# Fitting a minibinder to an SbtR-like C-terminal domain

The surface this binder covers is mostly helical: a stretch of leucines, isoleucines and aromatic side chains with charged residues around its edges. It belongs to the target, an SbtR-like C-terminal domain-containing transcriptional regulator from Actinomycetes. The binder is an 85-residue protein that meets it with three helices.

Target sequence: MEASVWQDISAQTMGKLAEALTAFLDAGRQQGVLRGDVDARDVILLSWFLAHVERDEWDERTPRLLSVLLDGLRVR

Starting binder: MSKREKMYEKIWKRVKKLHEELMRKAPDEAPSFFELIIGAIIYTLEEILLENGITSAIPEVEENLKEVFSEETLEELKKIVKEAQ

The predicted pose of the binder on its target:
């Protein structure tokens, strides 16, 4: 599992994307608009699953799953 | 389907189309669909912050994204996210 996810993205690319994610996650946490218990690595792992759903039926599910992810980051 | 779910459907579909187009043009240089989805999520987080009055450019984000994506691809990702709002 770990090798497959991280072999789909170079360590340097993952680091750059994680730094960008962390910057916005930290800003949202500091201002009380994003939850503080999800980090960039969590988002990257969830994005991997979304990107590797290959069945046609998953196109109908993926917008809902993306909304669960992104709406789940918001504080109420 | 909710307004946000419709927005995410637009984003998903257009990122898939962008990936297909980049793979057609230059398959050896194209970012993966995985990387493009992360880029779209990053710009969606930016929109969430802007909706809440938090914002301003965070230069580290742009610098890091330019190391991963061409400027043309970044502009397309921004456009996809903004137009889905």
């Amino acid at each position: 599992m770990e090798a497959s996810v991280w072999q789909d993205i170079s360590a340097q690319t993952m680091g750059k994307l994680a730094e960008a994610l962390t910057a916005f996650l930290d800003a949202g946490r500091q201002q009380g608009v994003l939850r503080g218990d999800v980090d960039a690595r969590d988002v990257i792992l969830l994005s991997w699953f979304l990107a590797h759903v290959e069945r046609d039926e998953w196109d109908e599910r993926t917008p809902r799953l993306l909304s669960v992810l992104l709406d789940g980051l918001r504080v109420r | 389907m909710s307004k946000r779910e419709k927005m995410y459907e637009k984003i998903w579909k257009r990122v898939k189309k962008l990936h297909e187009e980049l793979m057609r043009k230059a398959p050896d240089e194209a970012p993966s669909f995985f990387e493009l989805i992360i880029g779209a999520i990053i710009y969606t987080l930016e929109e969430i912050l802007l909706e809440n009055g938090i914002t301003s450019a965070i230069p580290e984000v742009e610098e890091n994204l330019k190391e991963v994506f061409s400027e043309e691809t970044l502009e397309e990702l921004k456009k996809i996210v903004k137009e889905a709002q």

All structures and binding outcomes here come from computer prediction, not experiment. Each variant is built on, and compared with, the best design so far, called the template. Mutations always refer to the binder.

## R4W + I37T

The first variant is R4W + I37T, and it is predicted to be a looser binder than the template. The binder's Arg4 forms a salt bridge with target Asp71, whereas tryptophan only grazes target Arg74. Thr37 gives up a faint contact with target Ser47. The lost charge pair is a plausible cause, and the starting design stays.

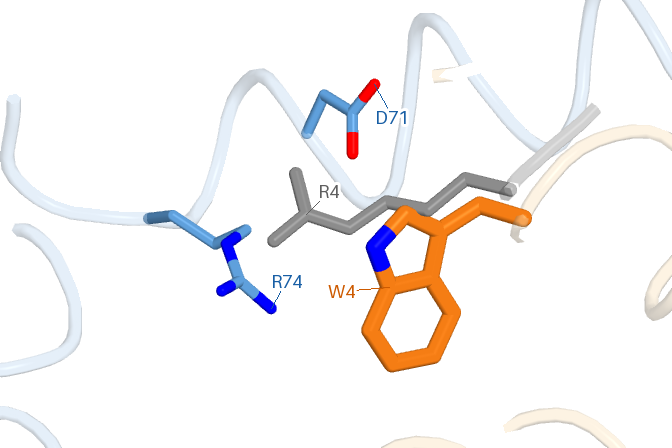
R4W beside target Asp71 and Arg74, with the old side chain gray, the new one orange and target residues blue. Dashes in these pictures mark polar contacts in a single prediction; the text goes by what most predictions agree on, which may be fewer bonds.

## I58V + L65F

Taken as a pair, I58V + L65F is predicted to bind about as tightly as the template, which is kept. The shorter Val58 holds target Phe24 but lets go of Ala23, which the binder's Ala57 picks up. Phe65 shifts from target Ala20 to Leu17. One nonpolar contact seems to substitute for another.

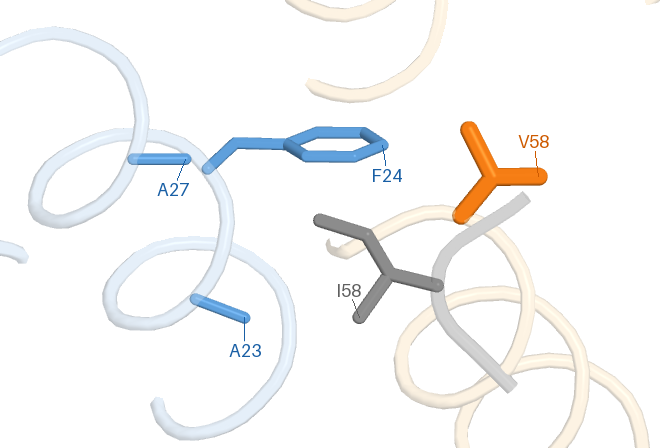
I58V with target Ala23, Phe24 and Ala27.

## L45D + E51K

With L45D + E51K, the binder is expected to hold the target far more loosely, so neither is retained. Leu45 lies against target Phe24 and Leu25, while aspartate makes no steady contact. Lys51 loses the salt bridge to target Arg74. Placing a carboxylate at a greasy patch is probably costly, since it prefers to remain in water.

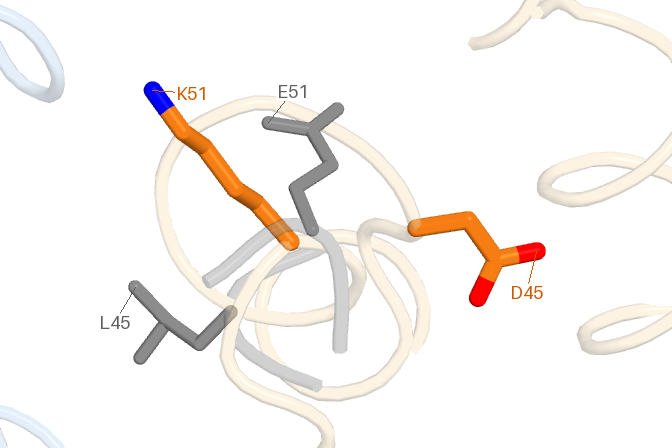
L45D + E51K, with the old binder laid onto the new pose and no target residue near enough to draw.

## F34W + I42R

Computed against the template, F34W + I42R comes out flat for binding and is set aside. Trp34 keeps the phenylalanine's target partners, extends to others including His52, and hydrogen-bonds to Ser47 and the Ile44 backbone. Arg42 keeps target Phe24 but loses Leu21. A gain and a loss may cancel, or both mutations may matter little.

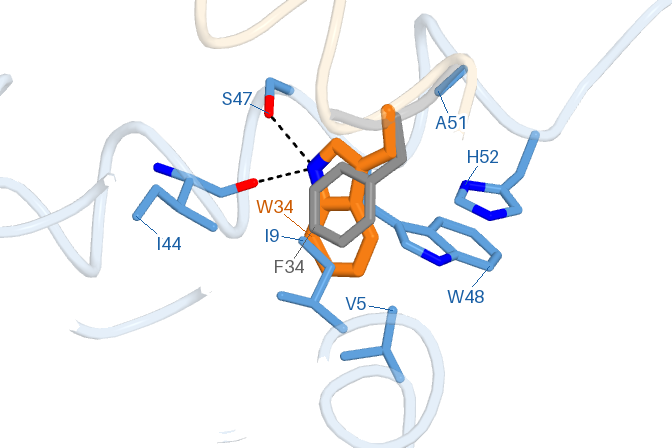
F34W among target Val5, Ile9, Ile44, Ser47, Trp48, Ala51 and His52.

## E9R + A40T

Next to the template, E9R + A40T is predicted to bind better. Glu9 simply rests on target Pro63. Arginine keeps that contact and adds a salt bridge to target Glu60 and a hydrogen bond to the Asp59 backbone, despite the nearby positive Arg64. Position 40 has no steady contact before or after. A positive charge plausibly suits this acidic spot, though an indirect effect of Thr40 remains possible. This variant becomes the template.

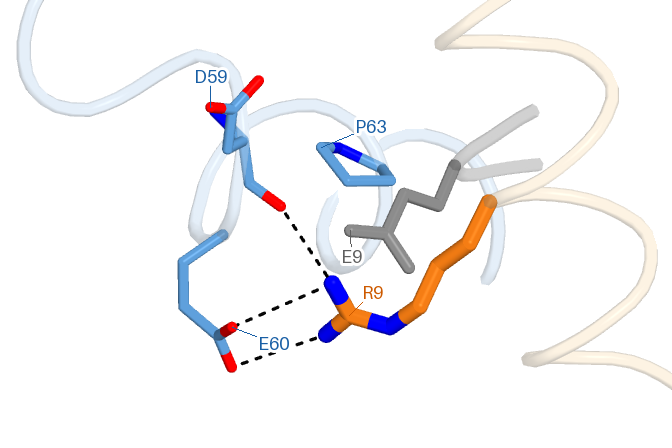
E9R with target Asp59, Glu60 and Pro63.

## F34K + I38M

Here the variant is F34K + I38M, and the modelled binder is looser than the template, which stands. Lys34 gains a salt bridge to target Asp8 but leaves Ile44 and Ser47. Met38 touches target Leu17, Leu21 and Ile44, just as isoleucine does. Burying part of a lysine or a more flexible methionine could each carry a cost.

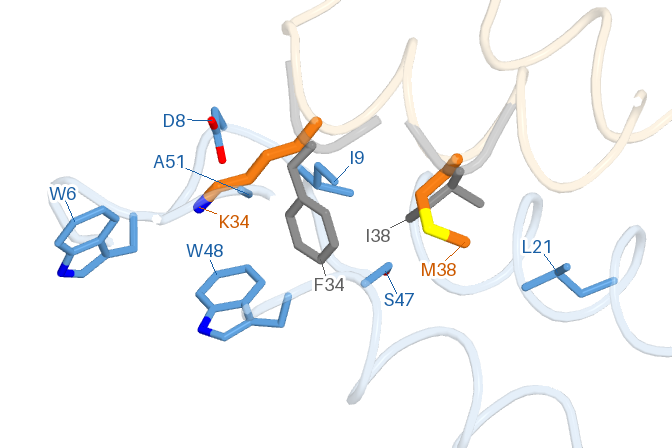
F34K + I38M with target Asp8, Ile9, Leu21, Ser47 and Trp48.

## F34S + I58A

On its predicted showing, F34S + I58A binds about as tightly as the template and does not replace it. Ser34 abandons target Ile44, Ser47 and Trp48, but touches Trp6 and Ile9 and hydrogen-bonds to Asp8. Ala58 hardly reaches target Phe24. New polar contacts may compensate, but neither large side chain appears essential.

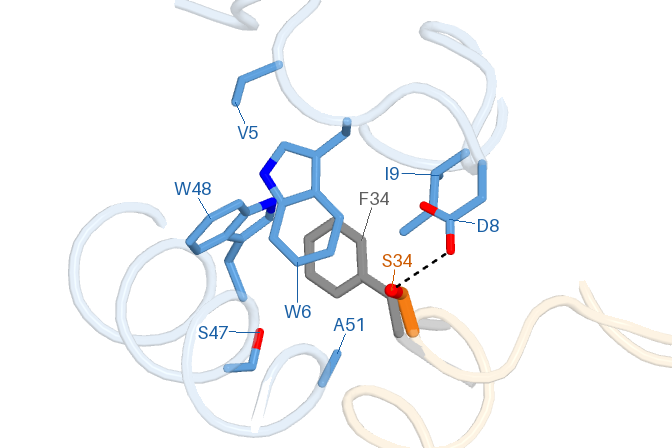
F34S with target Trp6, Asp8, Ile9, Ser47 and Trp48.

## I42Y + E46L

As for I42Y + E46L, it binds far more loosely in the prediction and is dropped. Ile42 sits against target Leu21 and Phe24. Tyrosine adds Leu17 and Ala20 and hydrogen-bonds to the target backbone, while Leu46 touches Phe24 as glutamate does. The rigid ring may disturb its neighbors: the binder's Ile38 loses target Leu21, and Phe34 loses Asp8 and Ile9.

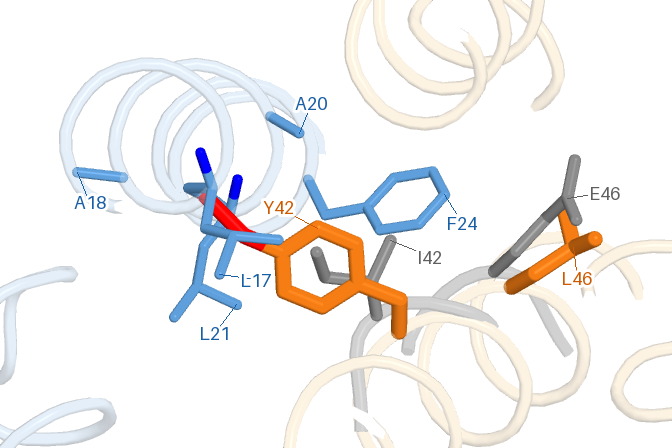
I42Y + E46L with target Leu17, Ala20, Leu21 and Phe24.

## E35F + L45F

The computed outcome for E35F + L45F is level with the template, which remains in place. Phe35 extends from target Thr13 to Met14 and Leu17. Phe45 keeps the leucine's partners and adds target Leu21 and Leu73. Position 45 evidently has room for a larger hydrophobic group, without an overall gain from this pair.

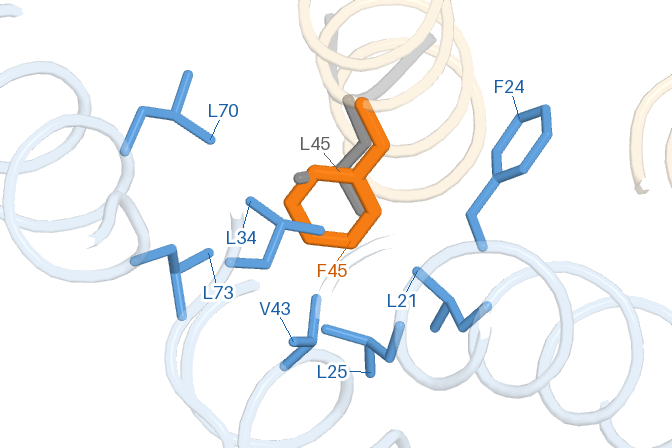
L45F among target Leu21, Phe24, Leu25, Leu34 and Leu73.

## Y8R + I37L + E46L

Beside the template, Y8R + I37L + E46L is expected to bind equally well, and it is not carried forward. Arg8 keeps target Ser67 and Leu70 and pairs with Asp71, but approaches the like-charged Arg74. Leu37 retains target Leu50 and Ala51 while losing Ser47. Leu46 again touches target Phe24. Its tolerance here points to Tyr42 as the likelier problem in I42Y + E46L.

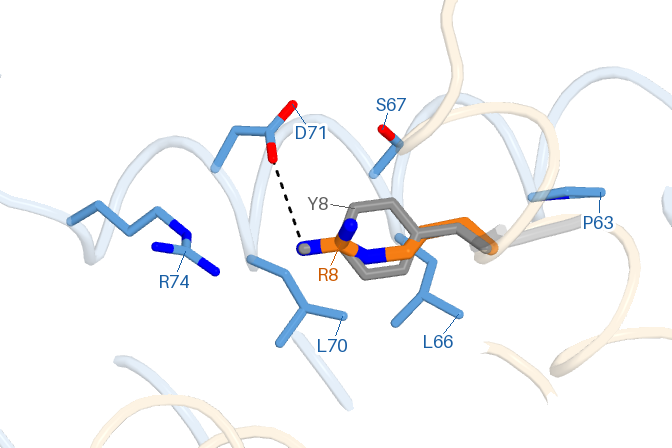
Y8R with target Ser67, Leu70, Asp71 and Arg74.

## T44W + S56F + N64R

This variant carries T44W + S56F + N64R, and it is a looser predicted binder, so the template holds. Trp44 touches target Leu70, as threonine does. Phe56 newly reaches target Ala27, and Arg64 turns the hydrogen bond with target Glu19 into a salt bridge. The binder's Ile41 loses target Leu66, perhaps through crowding, but the contacts offer no clear explanation.

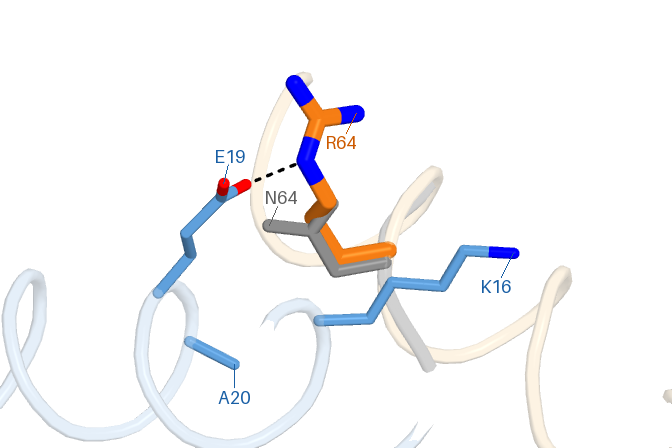
N64R with target Lys16, Glu19 and Ala20.

## K16Q + I37V + E51K

Taken together, K16Q + I37V + E51K is expected to bind about as tightly as the template, which is unchanged. Gln16 stays on target Trp58 but loses the Asp59 salt bridge, Val37 keeps only Ser47, and Lys51 again loses Arg74. Both salt bridges look dispensable, which suggests that Asp45 drives the large predicted drop in L45D + E51K.

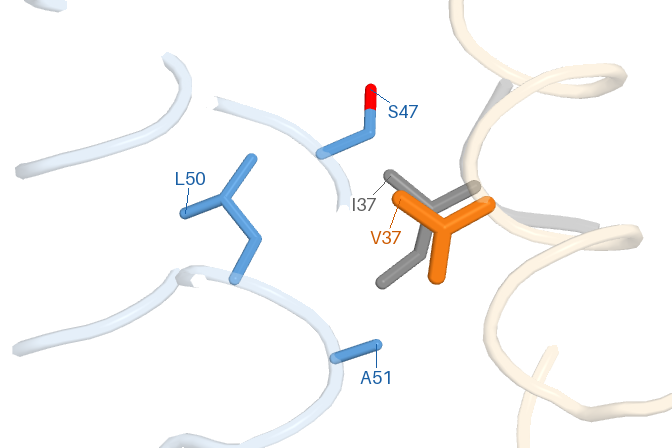
I37V with target Ser47, Leu50 and Ala51.

## R4Y + R9Y + I38M

With R4Y + R9Y + I38M, predicted binding is looser, and the mutations are discarded. Tyr4 touches target Arg74 but loses the Asp71 salt bridge. Tyr9 replaces the charge pair with target Glu60 by hydrogen bonds. Met38 keeps the isoleucine's partners and adds target Ser47. Losing the arginines is a reasonable suspect, but Met38 also appears in the unfavorable F34K + I38M.

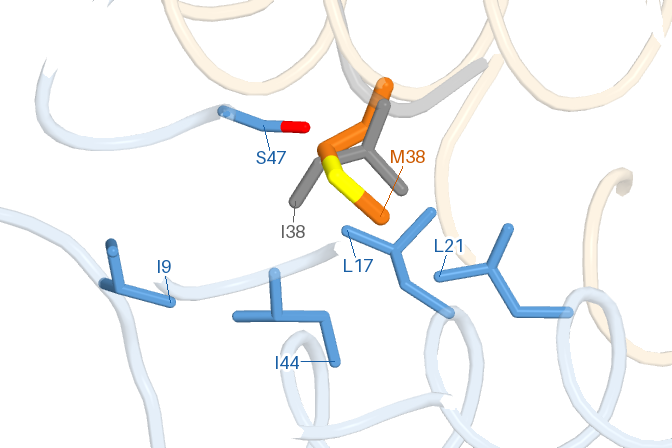
I38M with target Leu17, Leu21, Ile44 and Ser47.

## E35V + I42M + I48W

Computed against the template, E35V + I42M + I48W is negative for binding and goes no further. Val35 moves from target Thr13 to Leu17. Met42 spreads onto target Leu17 and Ala20, and Trp48 reaches beyond Arg74 to Leu34 and Leu70. Meanwhile, the binder's Leu45 loses target Leu25 and its Phe69 loses Leu17, so the new contacts may displace existing ones.

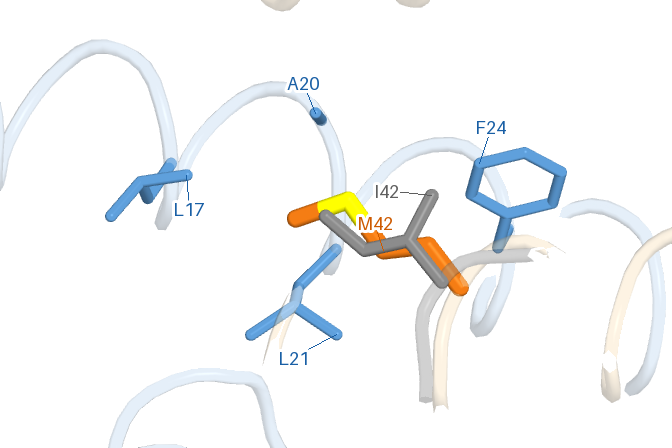
I42M with target Leu17, Ala20, Leu21 and Phe24.

## W12L + F33L + S56Y

Compared with the template, W12L + F33L + S56Y binds better in the model. Leu12 gives up the tryptophan's hydrogen bond to the target Trp58 backbone, but still lies against Trp58, Thr62 and Pro63 and adds Leu66. Leu33 keeps target Trp58 and adds Ala51, while Tyr56 only brushes Ala27. The smaller leucines may let the helices settle more snugly, although no mutation is tested alone. All three enter the new template.

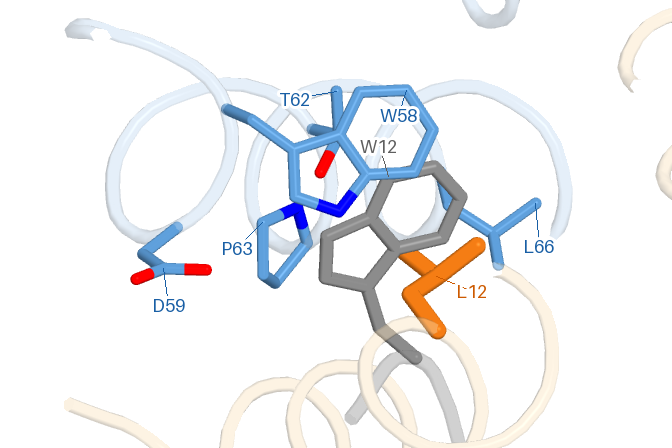
W12L with target Trp58, Thr62, Pro63 and Leu66.

## E5W + E35A

Now the variant is E5W + E35A, a looser binder by prediction, and the template is retained. Trp5 touches target Pro63 and Arg64 as glutamate does, but removes a negative charge beside that arginine. Ala35 loses target Thr13 and only skims Ile9 and Leu17. Either change could contribute.

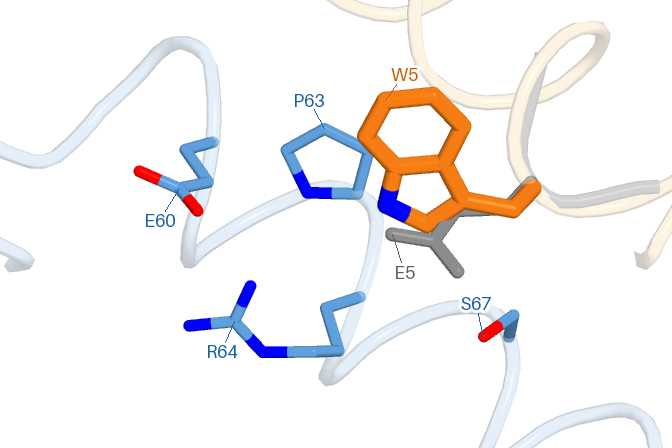
E5W with target Glu60, Pro63, Arg64 and Ser67.

## I42P + N64H + L65Y

As a set, I42P + N64H + L65Y is predicted to bind less tightly than the template, so it is left behind. Pro42 still touches target Leu21 and Phe24. His64 keeps the hydrogen bond to target Glu19 but leaves Lys16, and Tyr65 adds Leu17 to its Ala20 contact. Proline lacks the backbone NH that a helix needs, so strain in the binder's second helix is a plausible cause.

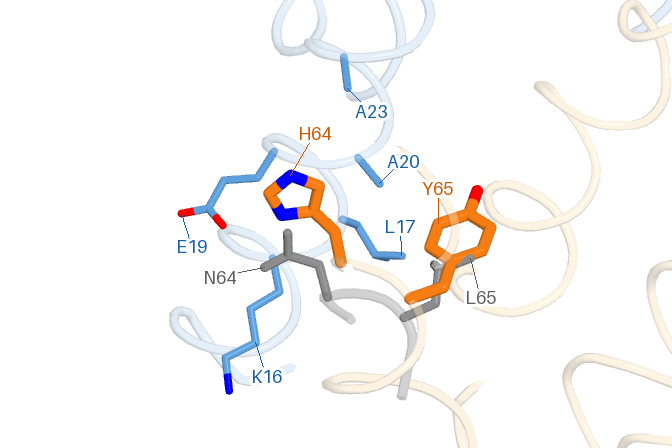
N64H + L65Y with target Lys16, Leu17, Glu19 and Ala20.

## I41A + E60K + V68Y

For I41A + E60K + V68Y, the prediction is much looser binding, and the template stays. Ala41 loses target Val43 and Leu66, touching Leu70 instead. Tyr68 keeps target Thr13 but loses Lys16 and Leu17, and Lys60 gives up only a marginal contact with Ala23. A gap at 41 and an oversized ring at 68 could both spoil the hydrophobic fit.

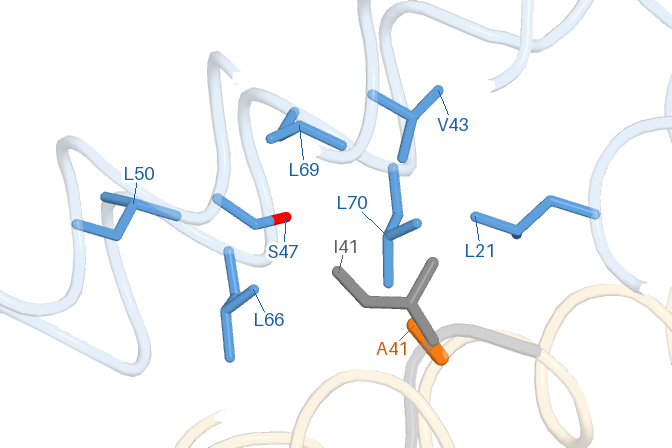
I41A with target Val43, Leu66 and Leu70.

## The resulting binder

The best design carries E9R + A40T and W12L + F33L + S56Y. It is predicted to bind far better than the starting design, with a confidently modelled interface.

Final binder: MSKREKMYRKILKRVKKLHEELMRKAPDEAPSLFELIIGTIIYTLEEILLENGITYAIPEVEENLKEVFSEETLEELKKIVKEAQ

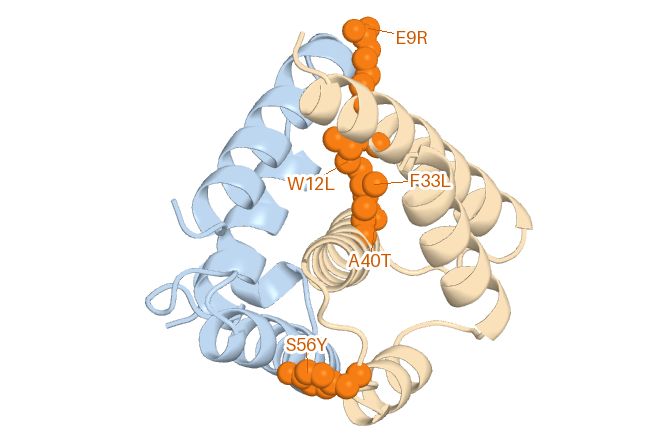
The final complex, with the target pale blue, the binder pale orange and the changed side chains as orange spheres.

## What this target wants

The predictions favor a hydrophobic second helix, with binder Ile38, Ile41, Ile42 and Leu45 covering target Leu17, Leu21, Phe24, Leu25, Val43 and Leu66. Position 45 accepts leucine or phenylalanine. Binder Val68 extends this surface, and leucines at 12 and 33 appear to suit the area around target Trp58.

At the edges, they favor binder Arg4 opposite target Asp71 and Arg9 near the acidic Asp59 and Glu60, although Arg9 touches only Pro63 in the final model. The salt bridges from binder positions 16 and 51 seem optional. Position 34 tolerates serine or tryptophan, and 58 can shrink.

The models argue against aspartate at 45, tyrosine or proline at 42, and alanine at 41 together with tyrosine at 68, with methionine at 38 also suspect. These lessons all come from combined mutations, so they remain inferences. Bigger side chains often add contacts without improving predicted binding.